Designing a nanobody against a bacterial DUF2750 domain-containing protein

The target, a bacterial DUF2750 domain-containing protein, has this sequence: MSDPLDNIAQFTPEQRLSYLVKECILNKQVWILTDQDGCVMLNTEDEDCTPVWPNEDFAKAWATGDWSECEPKAIDLKTWHSRWTQGLEDDDVAIAVFPSENEEGLVISAQEFDFELKTKARK

The binder, a nanobody, starts from this sequence: EVQLVESGGGLVQAGGSLRLSCAASGFTFRRFKMDWYRQAPGKQRVVVASIFGERFIRYSNSVKGRFTISRDNAKNTVYLQMNSLKPEDTAVYYCAAVRFDIEEPSRYYYWGQGTQVTVSS

Backbone model:
């Protein structure tokens, strides 16, 4: 595949999840968005969630408007598996999968996301 | 210094209305989810309404249709309009600001001091 930035606008929510998981495994990190107050947290009709991105550039591109002063941060996969998955699950915070300007993407549990990372990493 | 200051509580007859306000300072208000909680005598503190941004709003079933949460980011203030009040709504109402911490991945809250709402029959 040539330039994934050219193809992202056409991705279905499920394709965004697949791309996210692939990139996080390849680069051994998950990208979140932060400011001086911590991790960006979003709210849907049903649940609170934290958005995650496959790389720095996508996280930064999302950070517009109210989020323009936020900075991307990489969390390495070992820390994600050992601390973040449990922390998110303990507080009922879900994952917003690779949101874009006009779309929040899929919302899945932190445990479901962790499972995808672990199972796809063995392939 | 983070501060959340609630106001607008008081004594009201059943069926009446009150409007609570919570003035915030010391943090980036527009990027926080804002909640209203209440604590009735002898009960645990429970969430009654939440707002994130201007559009993502949730209510507990006990207040849905009667209470309306809103925010004004220019004034760093969140509101709770309470209509059709019942004696069961009697409680101390707390404003809370909510984010997720990075160093210890978990929710954290800033709390106000609370404002008393008493609904008489």
């Amino acid at each position: 595949m040539s330039d994934p930035l050219d193809n992202i606008a056409q991705f279905t929510p499920e394709q965004r999840l697949s791309y996210l998981v692939k990139e996080c495994i390849l680069n051994k990190q998950v990208w979140i968005l932060t400011d001086q107050d911590g991790c960006v947290m979003l709210n849907t009709e049903d649940e609170d969630c934290t958005p995650v991105w496959p790389n720095e550039d996508f996280a930064k591109a999302w950070a517009t408007g109210d989020w323009s002063e936020c900075e991307p941060k990489a969390i390495d996969l070992k820390t994600w598996h050992s601390r973040w998955t449990q922390g998110l699950e303990d507080d009922d915070v879900a994952i917003a999968v690779f949101p874009s300007e006009n779309e929040e993407g899929l919302v899945i549990s932190a445990q479901e996301f962790d499972f995808e990372l672990k199972t796809k990493a063995r392939k | 210094e983070v501060q959340l200051v609630e106001s607008g509580g008081g004594l009201v007859q059943a069926g009446g209305s009150l409007r609570l306000s919570c003035a915030a300072s010391g943090f980036t208000f527009r990027r926080f989810k804002m909640d209203w909680y209440r604590q009735a005598p002898g009960k645990q503190r429970v969430v009654v309404a939440s707002i994130f941004g201007e559009r993502f709003i949730r209510y507990s079933n006990s207040v849905k249709g009667r209470f309306t949460i809103s925010r004004d980011n220019a004034k760093n203030t969140v509101y709770l309009q309470m209509n059709s009040l019942k004696p069961e709504d009697t409680a101390v109402y707390y404003c809370a600001a909510v984010r997720f911490d990075i160093e210890e991945p978990s929710r954290y809250y800033y709390w106000g001091q609370g404002t008393q709402v008493t609904v008489s029959s």

Numbering runs sequentially along each chain and follows no antibody scheme. No experiment stands behind the structures or outcomes here; all are computed predictions.

The site is largely acidic, with target D35, D37, D48, D66, E69 and D91 alongside a nonpolar patch of target C39, M41, W84, L88 and V93. Of the nanobody's binding loops, CDR1 lies near target D35 and D66, CDR2 near target N43, and CDR3 across the nonpolar patch. Each mutant makes one or more swaps in the current lead, the best binder design so far.

Q: Do K33R in CDR1 and E54D in CDR2 give better predicted affinity than the starting design has?

A: Yes, predicted affinity is better, and both swaps carry forward. Binder R33 keeps the salt bridge to target D48, although the lysine's packing against target N43 and D48 is gone. Arginine's broad charged group may suit that carboxylate better. Binder position 54 has no lasting contact either way, but neither swap can be credited separately.

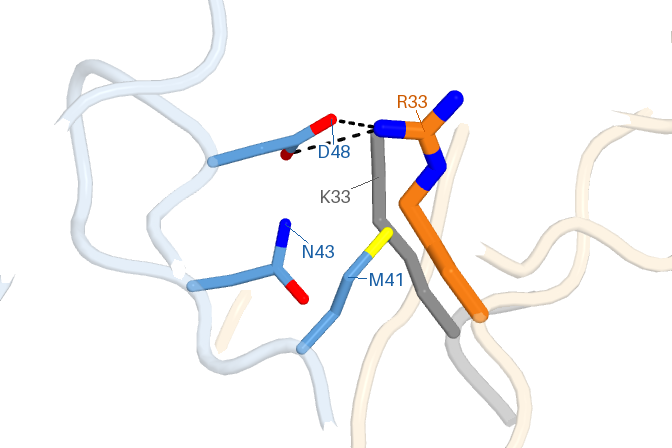
K33R near target M41, N43 and D48, with the old side chain gray, the new one orange and target residues blue. Dashes in these pictures mark polar contacts in a single prediction; only those that persist from model to model count as bonds in the text.

Q: Suppose F52L is present in CDR2. Is the nanobody expected to become a poorer binder?

A: No, it is predicted to be about as good, and the current lead stays. Leucine still rests against target L42 and W67 but gives up the phenylalanine's contact with target N43. A smaller nonpolar side chain seems sufficient in this setting.

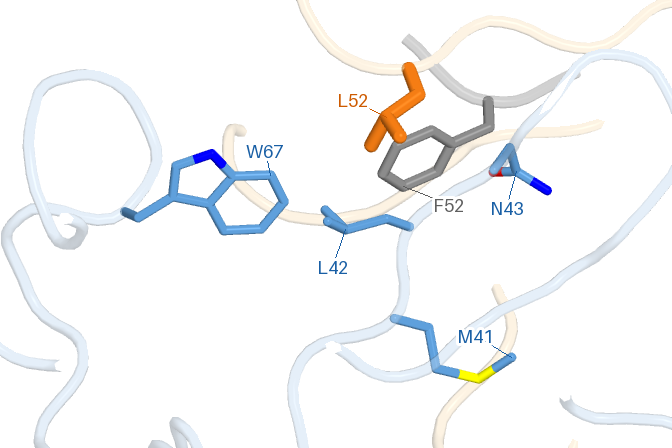
F52L beside target M41, L42, N43 and W67.

Q: Do R58K in CDR2 and I102L in CDR3 compromise recognition of the target?

A: Yes, predicted recognition suffers badly, and both are dropped. Binder R58 forms a salt bridge with target D48, whereas the shorter lysine only grazes target D46. Binder L102 keeps the isoleucine's contacts with target T34, G38, C39 and W84 but loses target K73. Either loss could matter.

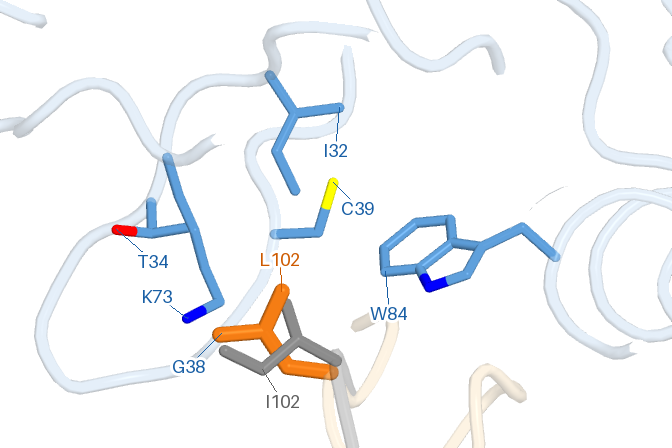
I102L among target T34, G38, C39, K73 and W84.

Q: What do I102L and Y108E, both in CDR3, do to affinity?

A: They lower predicted affinity sharply, and neither is kept. In the current lead, binder I102 nestles between target strand residues and W84, while binder Y108 hydrogen-bonds to the backbone of target D37. The mutant cannot be placed reliably, so its contacts are unknown. Glutamate may be repelled by this acidic region, though the leucine is also suspect.

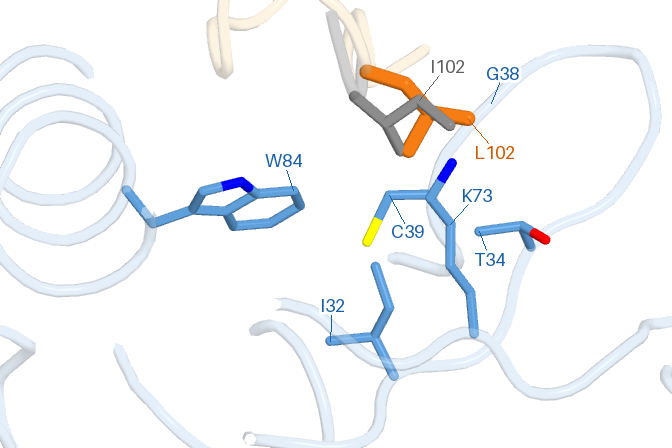
I102L with target I32, T34, G38, C39, K73 and W84.

Q: Do R30H in CDR1 and F100Y in CDR3 give better affinity than the current lead has?

A: No, predicted affinity is far poorer, and the mutant is set aside. Binder H30 trades a salt bridge with target D66 for a hydrogen bond to its backbone. Binder Y100 stays on the nonpolar patch and adds hydrogen bonds to the backbone of target G87 and L88. These may fail to repay the lost charge pair or the cost of taking a hydroxyl out of water.

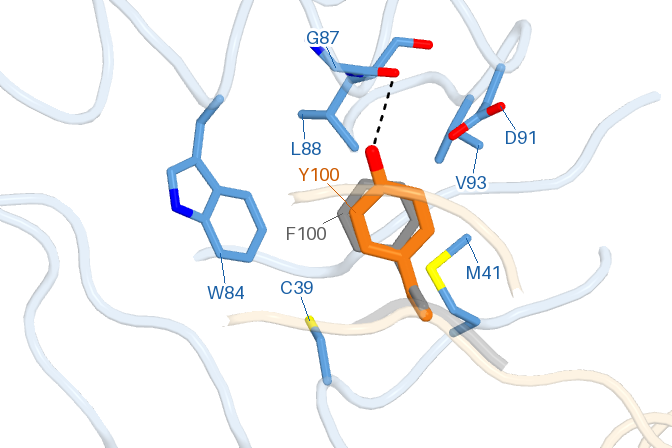
F100Y among target C39, M41, W84, G87, L88 and V93.

Q: Suppose R58Y in CDR2 and R99S in CDR3 are present. Does the nanobody become a poorer binder?

A: Yes, it is predicted to be a much poorer one, so both arginines stay. Binder Y58 loses the salt bridge to target D48 and finds no stable partner. Binder S99 gives up a salt bridge to target D35 and hydrogen bonds to the backbone of target G38 and C39, bonding only to the backbone of target D37. Removing positive charge from this acidic interface is a likely cause.

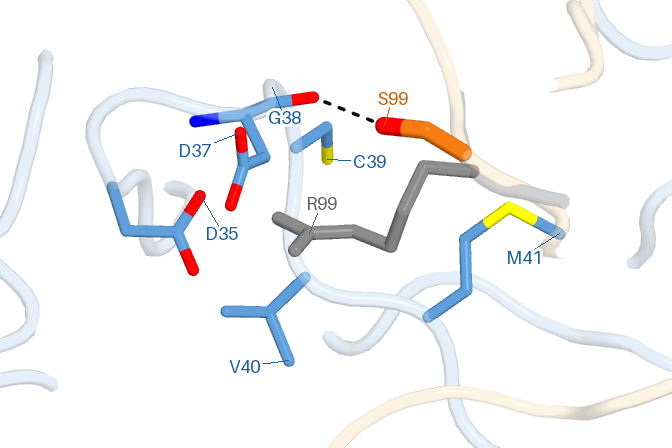
R99S near target D35, D37, G38 and C39.

Q: Do F27H in CDR1 and I102V in CDR3 compromise recognition?

A: No, predicted recognition is essentially unaffected, and the current lead stands. Binder position 27 only skims the target loop around D37 with either ring. Binder V102 loses target T34 but holds target G38, C39, K73 and W84. Valine branches close to the backbone as isoleucine does, which may preserve the fit.

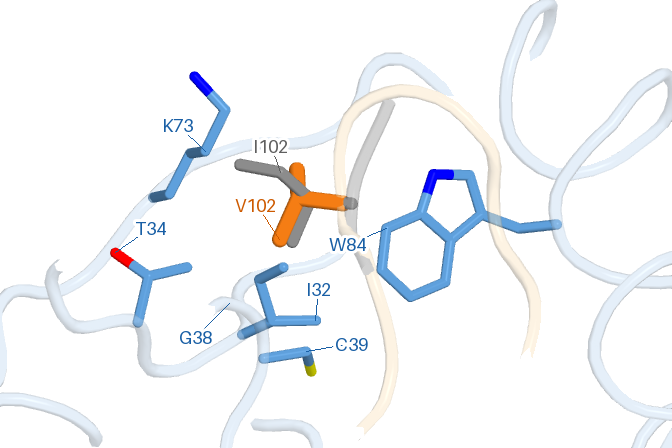
I102V beside target T34, G38, C39, K73 and W84.

Q: What do F56S in CDR2 and F100M in CDR3 do to affinity?

A: They raise predicted affinity, and this mutant becomes the current lead. Where binder F56 leans on target N43 and T44, serine hydrogen-bonds to that asparagine. Binder M100 keeps the backbone-to-backbone hydrogen bond with target C39 and the packing against target M41, L88 and V93, while leaving target W84 and G87. Binder R33 and V98 now reach target M41 too. Flexible methionine may let the loops settle more closely, but the serine could also supply the gain.

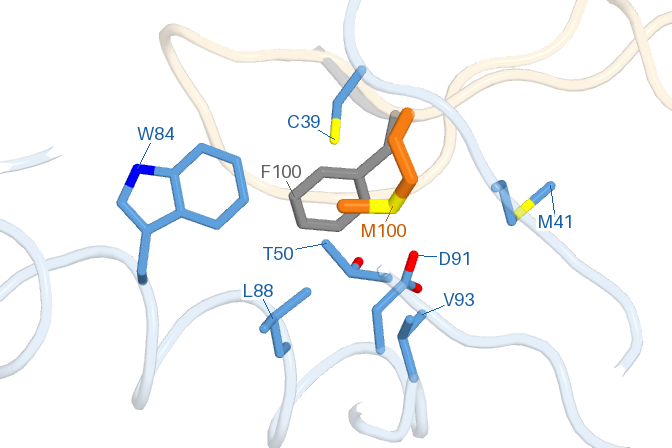
F100M among target C39, M41, W84, L88 and V93.

Q: Do S56H in CDR2 and I102V in CDR3 improve on the current lead's affinity?

A: No, modelled affinity is far poorer, and both are discarded. Binder H56 loses the hydrogen bond to target N43 and now only brushes it, while binder V102 keeps the isoleucine's partners. Binder T28 and R31 also lose hydrogen bonds. Since valine is tolerated alongside F27H, histidine is the likelier cause, though it is not tested alone.

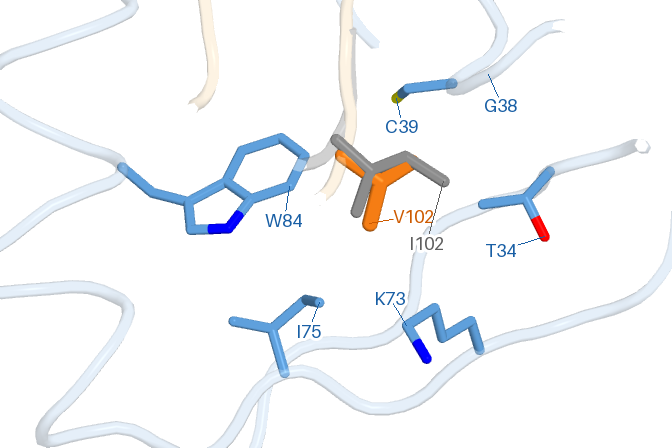
I102V near target T34, G38, C39, K73 and I75.

Q: Suppose S56I is present in CDR2. Does binding become poorer?

A: No, predicted binding is about as good as before, and serine stays. Binder I56 lies against target N43 without a hydrogen bond. Binder F52 gains contacts with target M41 and W67, and binder R58 moves its hydrogen bond from target N43 to the backbone of target T44. The serine's bond thus appears replaceable, and its loss alone is unlikely to explain the histidine mutant.

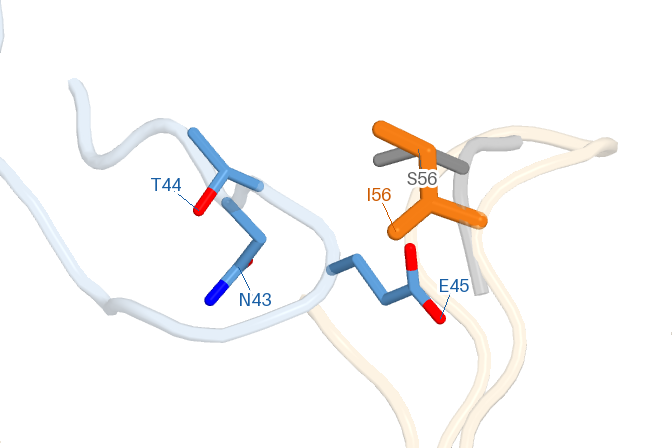
S56I beside target N43, T44 and E45.

Q: Does E104T in CDR3 compromise recognition?

A: No, computed recognition is about the same, and the swap is not adopted. Binder E104 has no persistent contact in the current lead, and threonine only just reaches target R83. This position seems to contribute little.

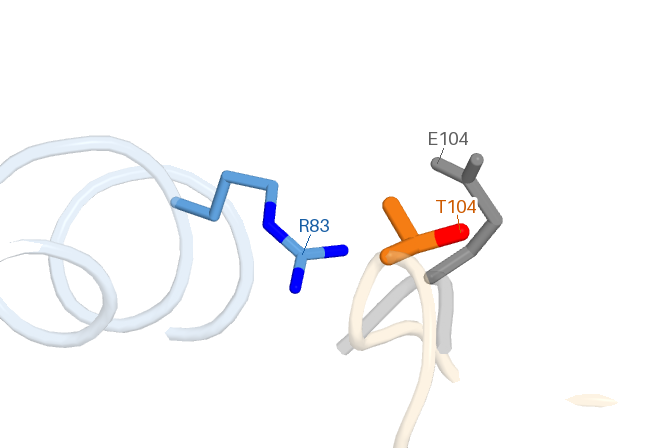
E104T near target R83.

Q: What do P105L and Y108F, both in CDR3, do to affinity?

A: They greatly lower predicted affinity and are left behind. Binder L105 keeps the proline's contact with target W84 and adds target R83. Binder F108 rests on target D37 but lacks the hydroxyl to bond to its backbone. Losing that bond, or proline's restraint on the loop, may outweigh the added packing.

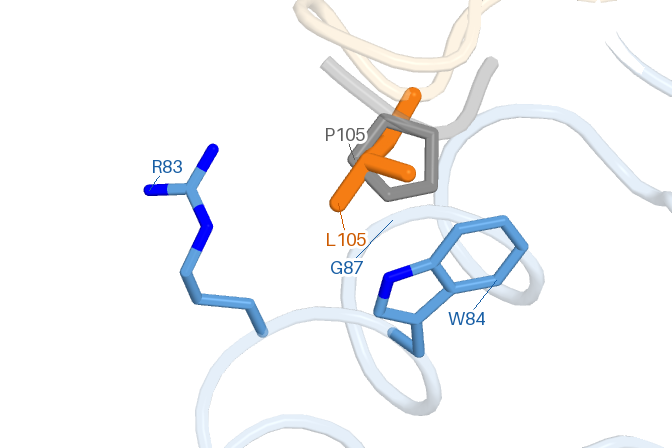
P105L beside target R83, W84 and G87.

Q: Does R30Y in CDR1 give better affinity than the current lead has?

A: No, predicted affinity is poorer, and arginine remains. Tyrosine still lies against target D66 but cannot replace the salt bridge to target E69. This lone swap suggests that positive charge matters here, in keeping with the R30H mutant.

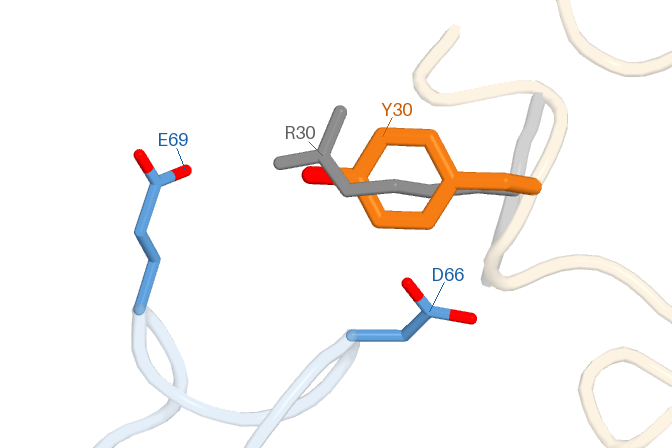
R30Y near target D66 and E69.

Q: Suppose M100R is present in CDR3. Does the nanobody become a poorer binder?

A: Yes, it is predicted to be far poorer, so methionine stays. Binder R100 keeps the backbone bond with target C39 and gains a salt bridge to target D91, but loses target M41 and V93. Binder S56 and R58 also lose their hydrogen bonds to target N43. Even on an acidic target, a charge seems a poor substitute for covering nonpolar surface.

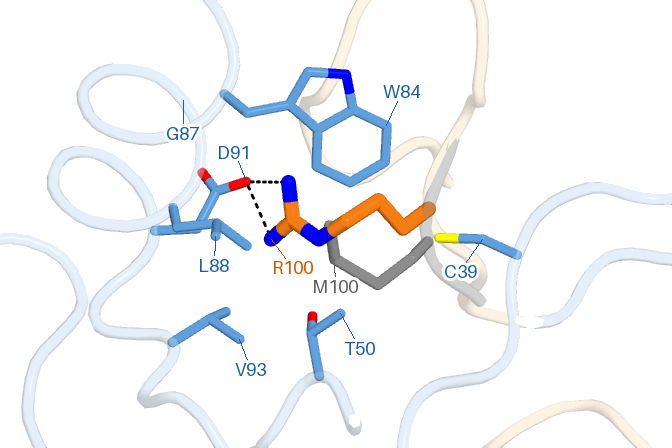
M100R among target C39, W84, L88, D91 and V93.

Q: Does R55G in CDR2 compromise recognition?

A: No, predicted recognition improves, and the swap joins the current lead. Neither residue has a lasting contact with the target, so contacts do not explain the gain. Glycine may allow a more comfortable turn in the loop.

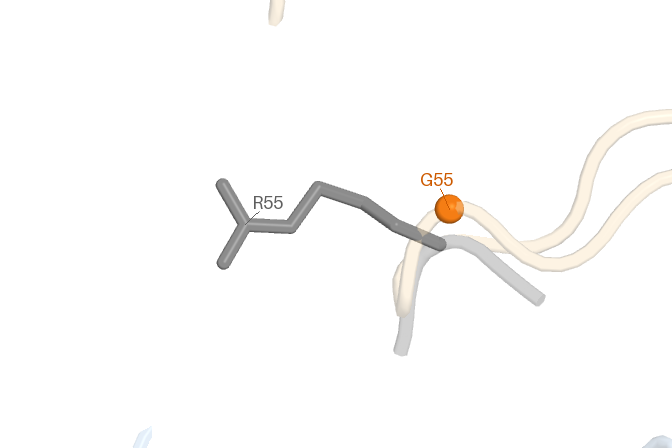
R55G, with no target residue close enough to be drawn.

Q: What do R31S and R33K, both in CDR1, do to affinity?

A: They lower predicted affinity, and neither carries forward. Binder R31 forms salt bridges with target D35 and E69, bonds to the backbone of target D66 and lies against target W67 and C70. Serine only brushes target D35 and D37. Binder K33 keeps the salt bridge to target D48 but loses target M41. The losses at position 31 look more serious, though both swaps may contribute.

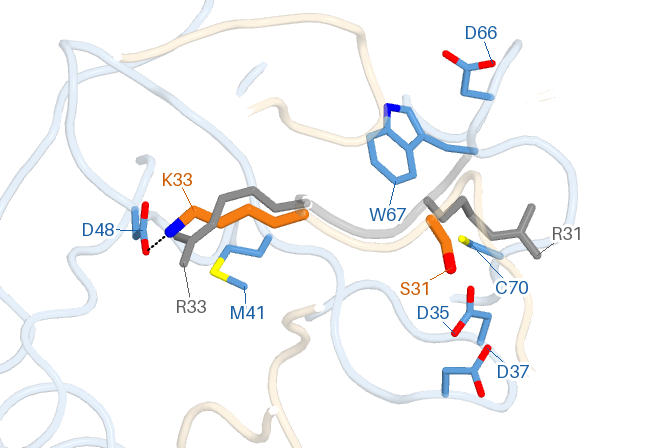
R31S and R33K near target D35, D37, M41, D48, D66, W67 and C70.

Q: Do F52L in CDR2 and M100F in CDR3 give better affinity than the current lead has?

A: No, predicted affinity is far poorer, and both are dropped. Binder L52 keeps target N43 but loses target L42. Binder F100 retains the methionine's partners and adds target W84, yet binder R30, R31 and R33 all lose some packing. The rigid ring may shift how the nanobody sits. The earlier tolerance of F52L points toward position 100, but that result comes from a different lead.

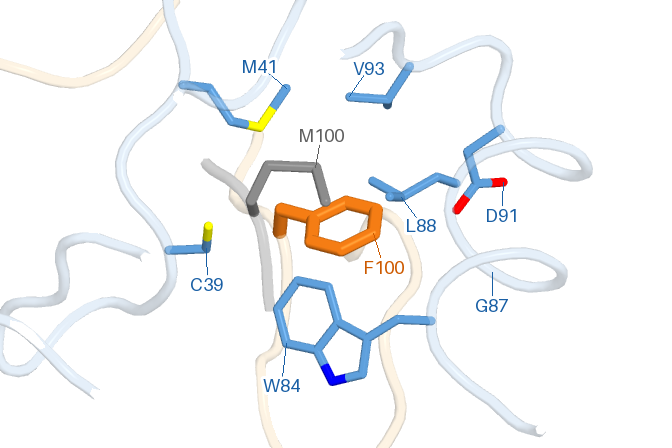
M100F among target C39, M41, W84, L88 and V93.

The best design overall carries K33R, E54D, R55G, F56S and F100M. It is predicted to bind far better than the start, and its interface is modelled with confidence.

Its sequence is: EVQLVESGGGLVQAGGSLRLSCAASGFTFRRFRMDWYRQAPGKQRVVVASIFGDGSIRYSNSVKGRFTISRDNAKNTVYLQMNSLKPEDTAVYYCAAVRMDIEEPSRYYYWGQGTQVTVSS

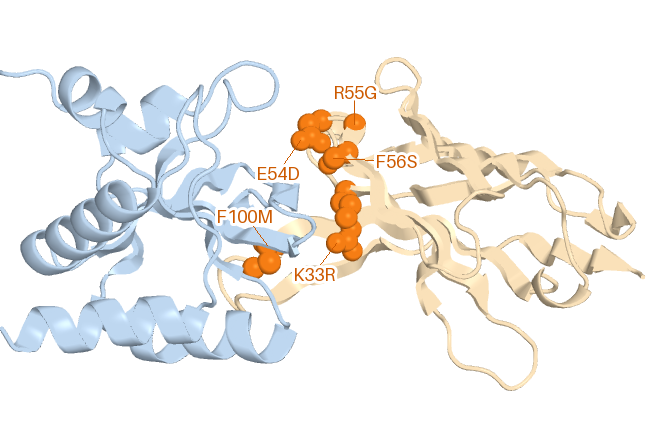
The whole final complex, with the target pale blue, the binder pale orange and side chains that differ from the start as orange spheres.

The predictions favor arginines that meet the target's acids: binder R30 and R31 around target D35, D66 and E69, binder R33 and R58 at target D48, and binder R99 at target D35. Binder R107 also pairs with target D48 and D91, though no swap tests it.

In CDR3 they favor a flexible nonpolar methionine at binder position 100 over target M41, L88 and V93, with isoleucine, or perhaps valine, at binder position 102. Binder P105 against target W84 and binder Y108 at the backbone of target D37 are best retained. In CDR2 they favor a nonpolar residue at binder position 52, glycine at 55, and serine or isoleucine at 56.

They argue most directly against arginine at binder position 100 and tyrosine at 30. Paired swaps also counsel against aromatic rings at 100, leucine at 102, histidine at 56, glutamate at 108, and shortening the arginines that form salt bridges.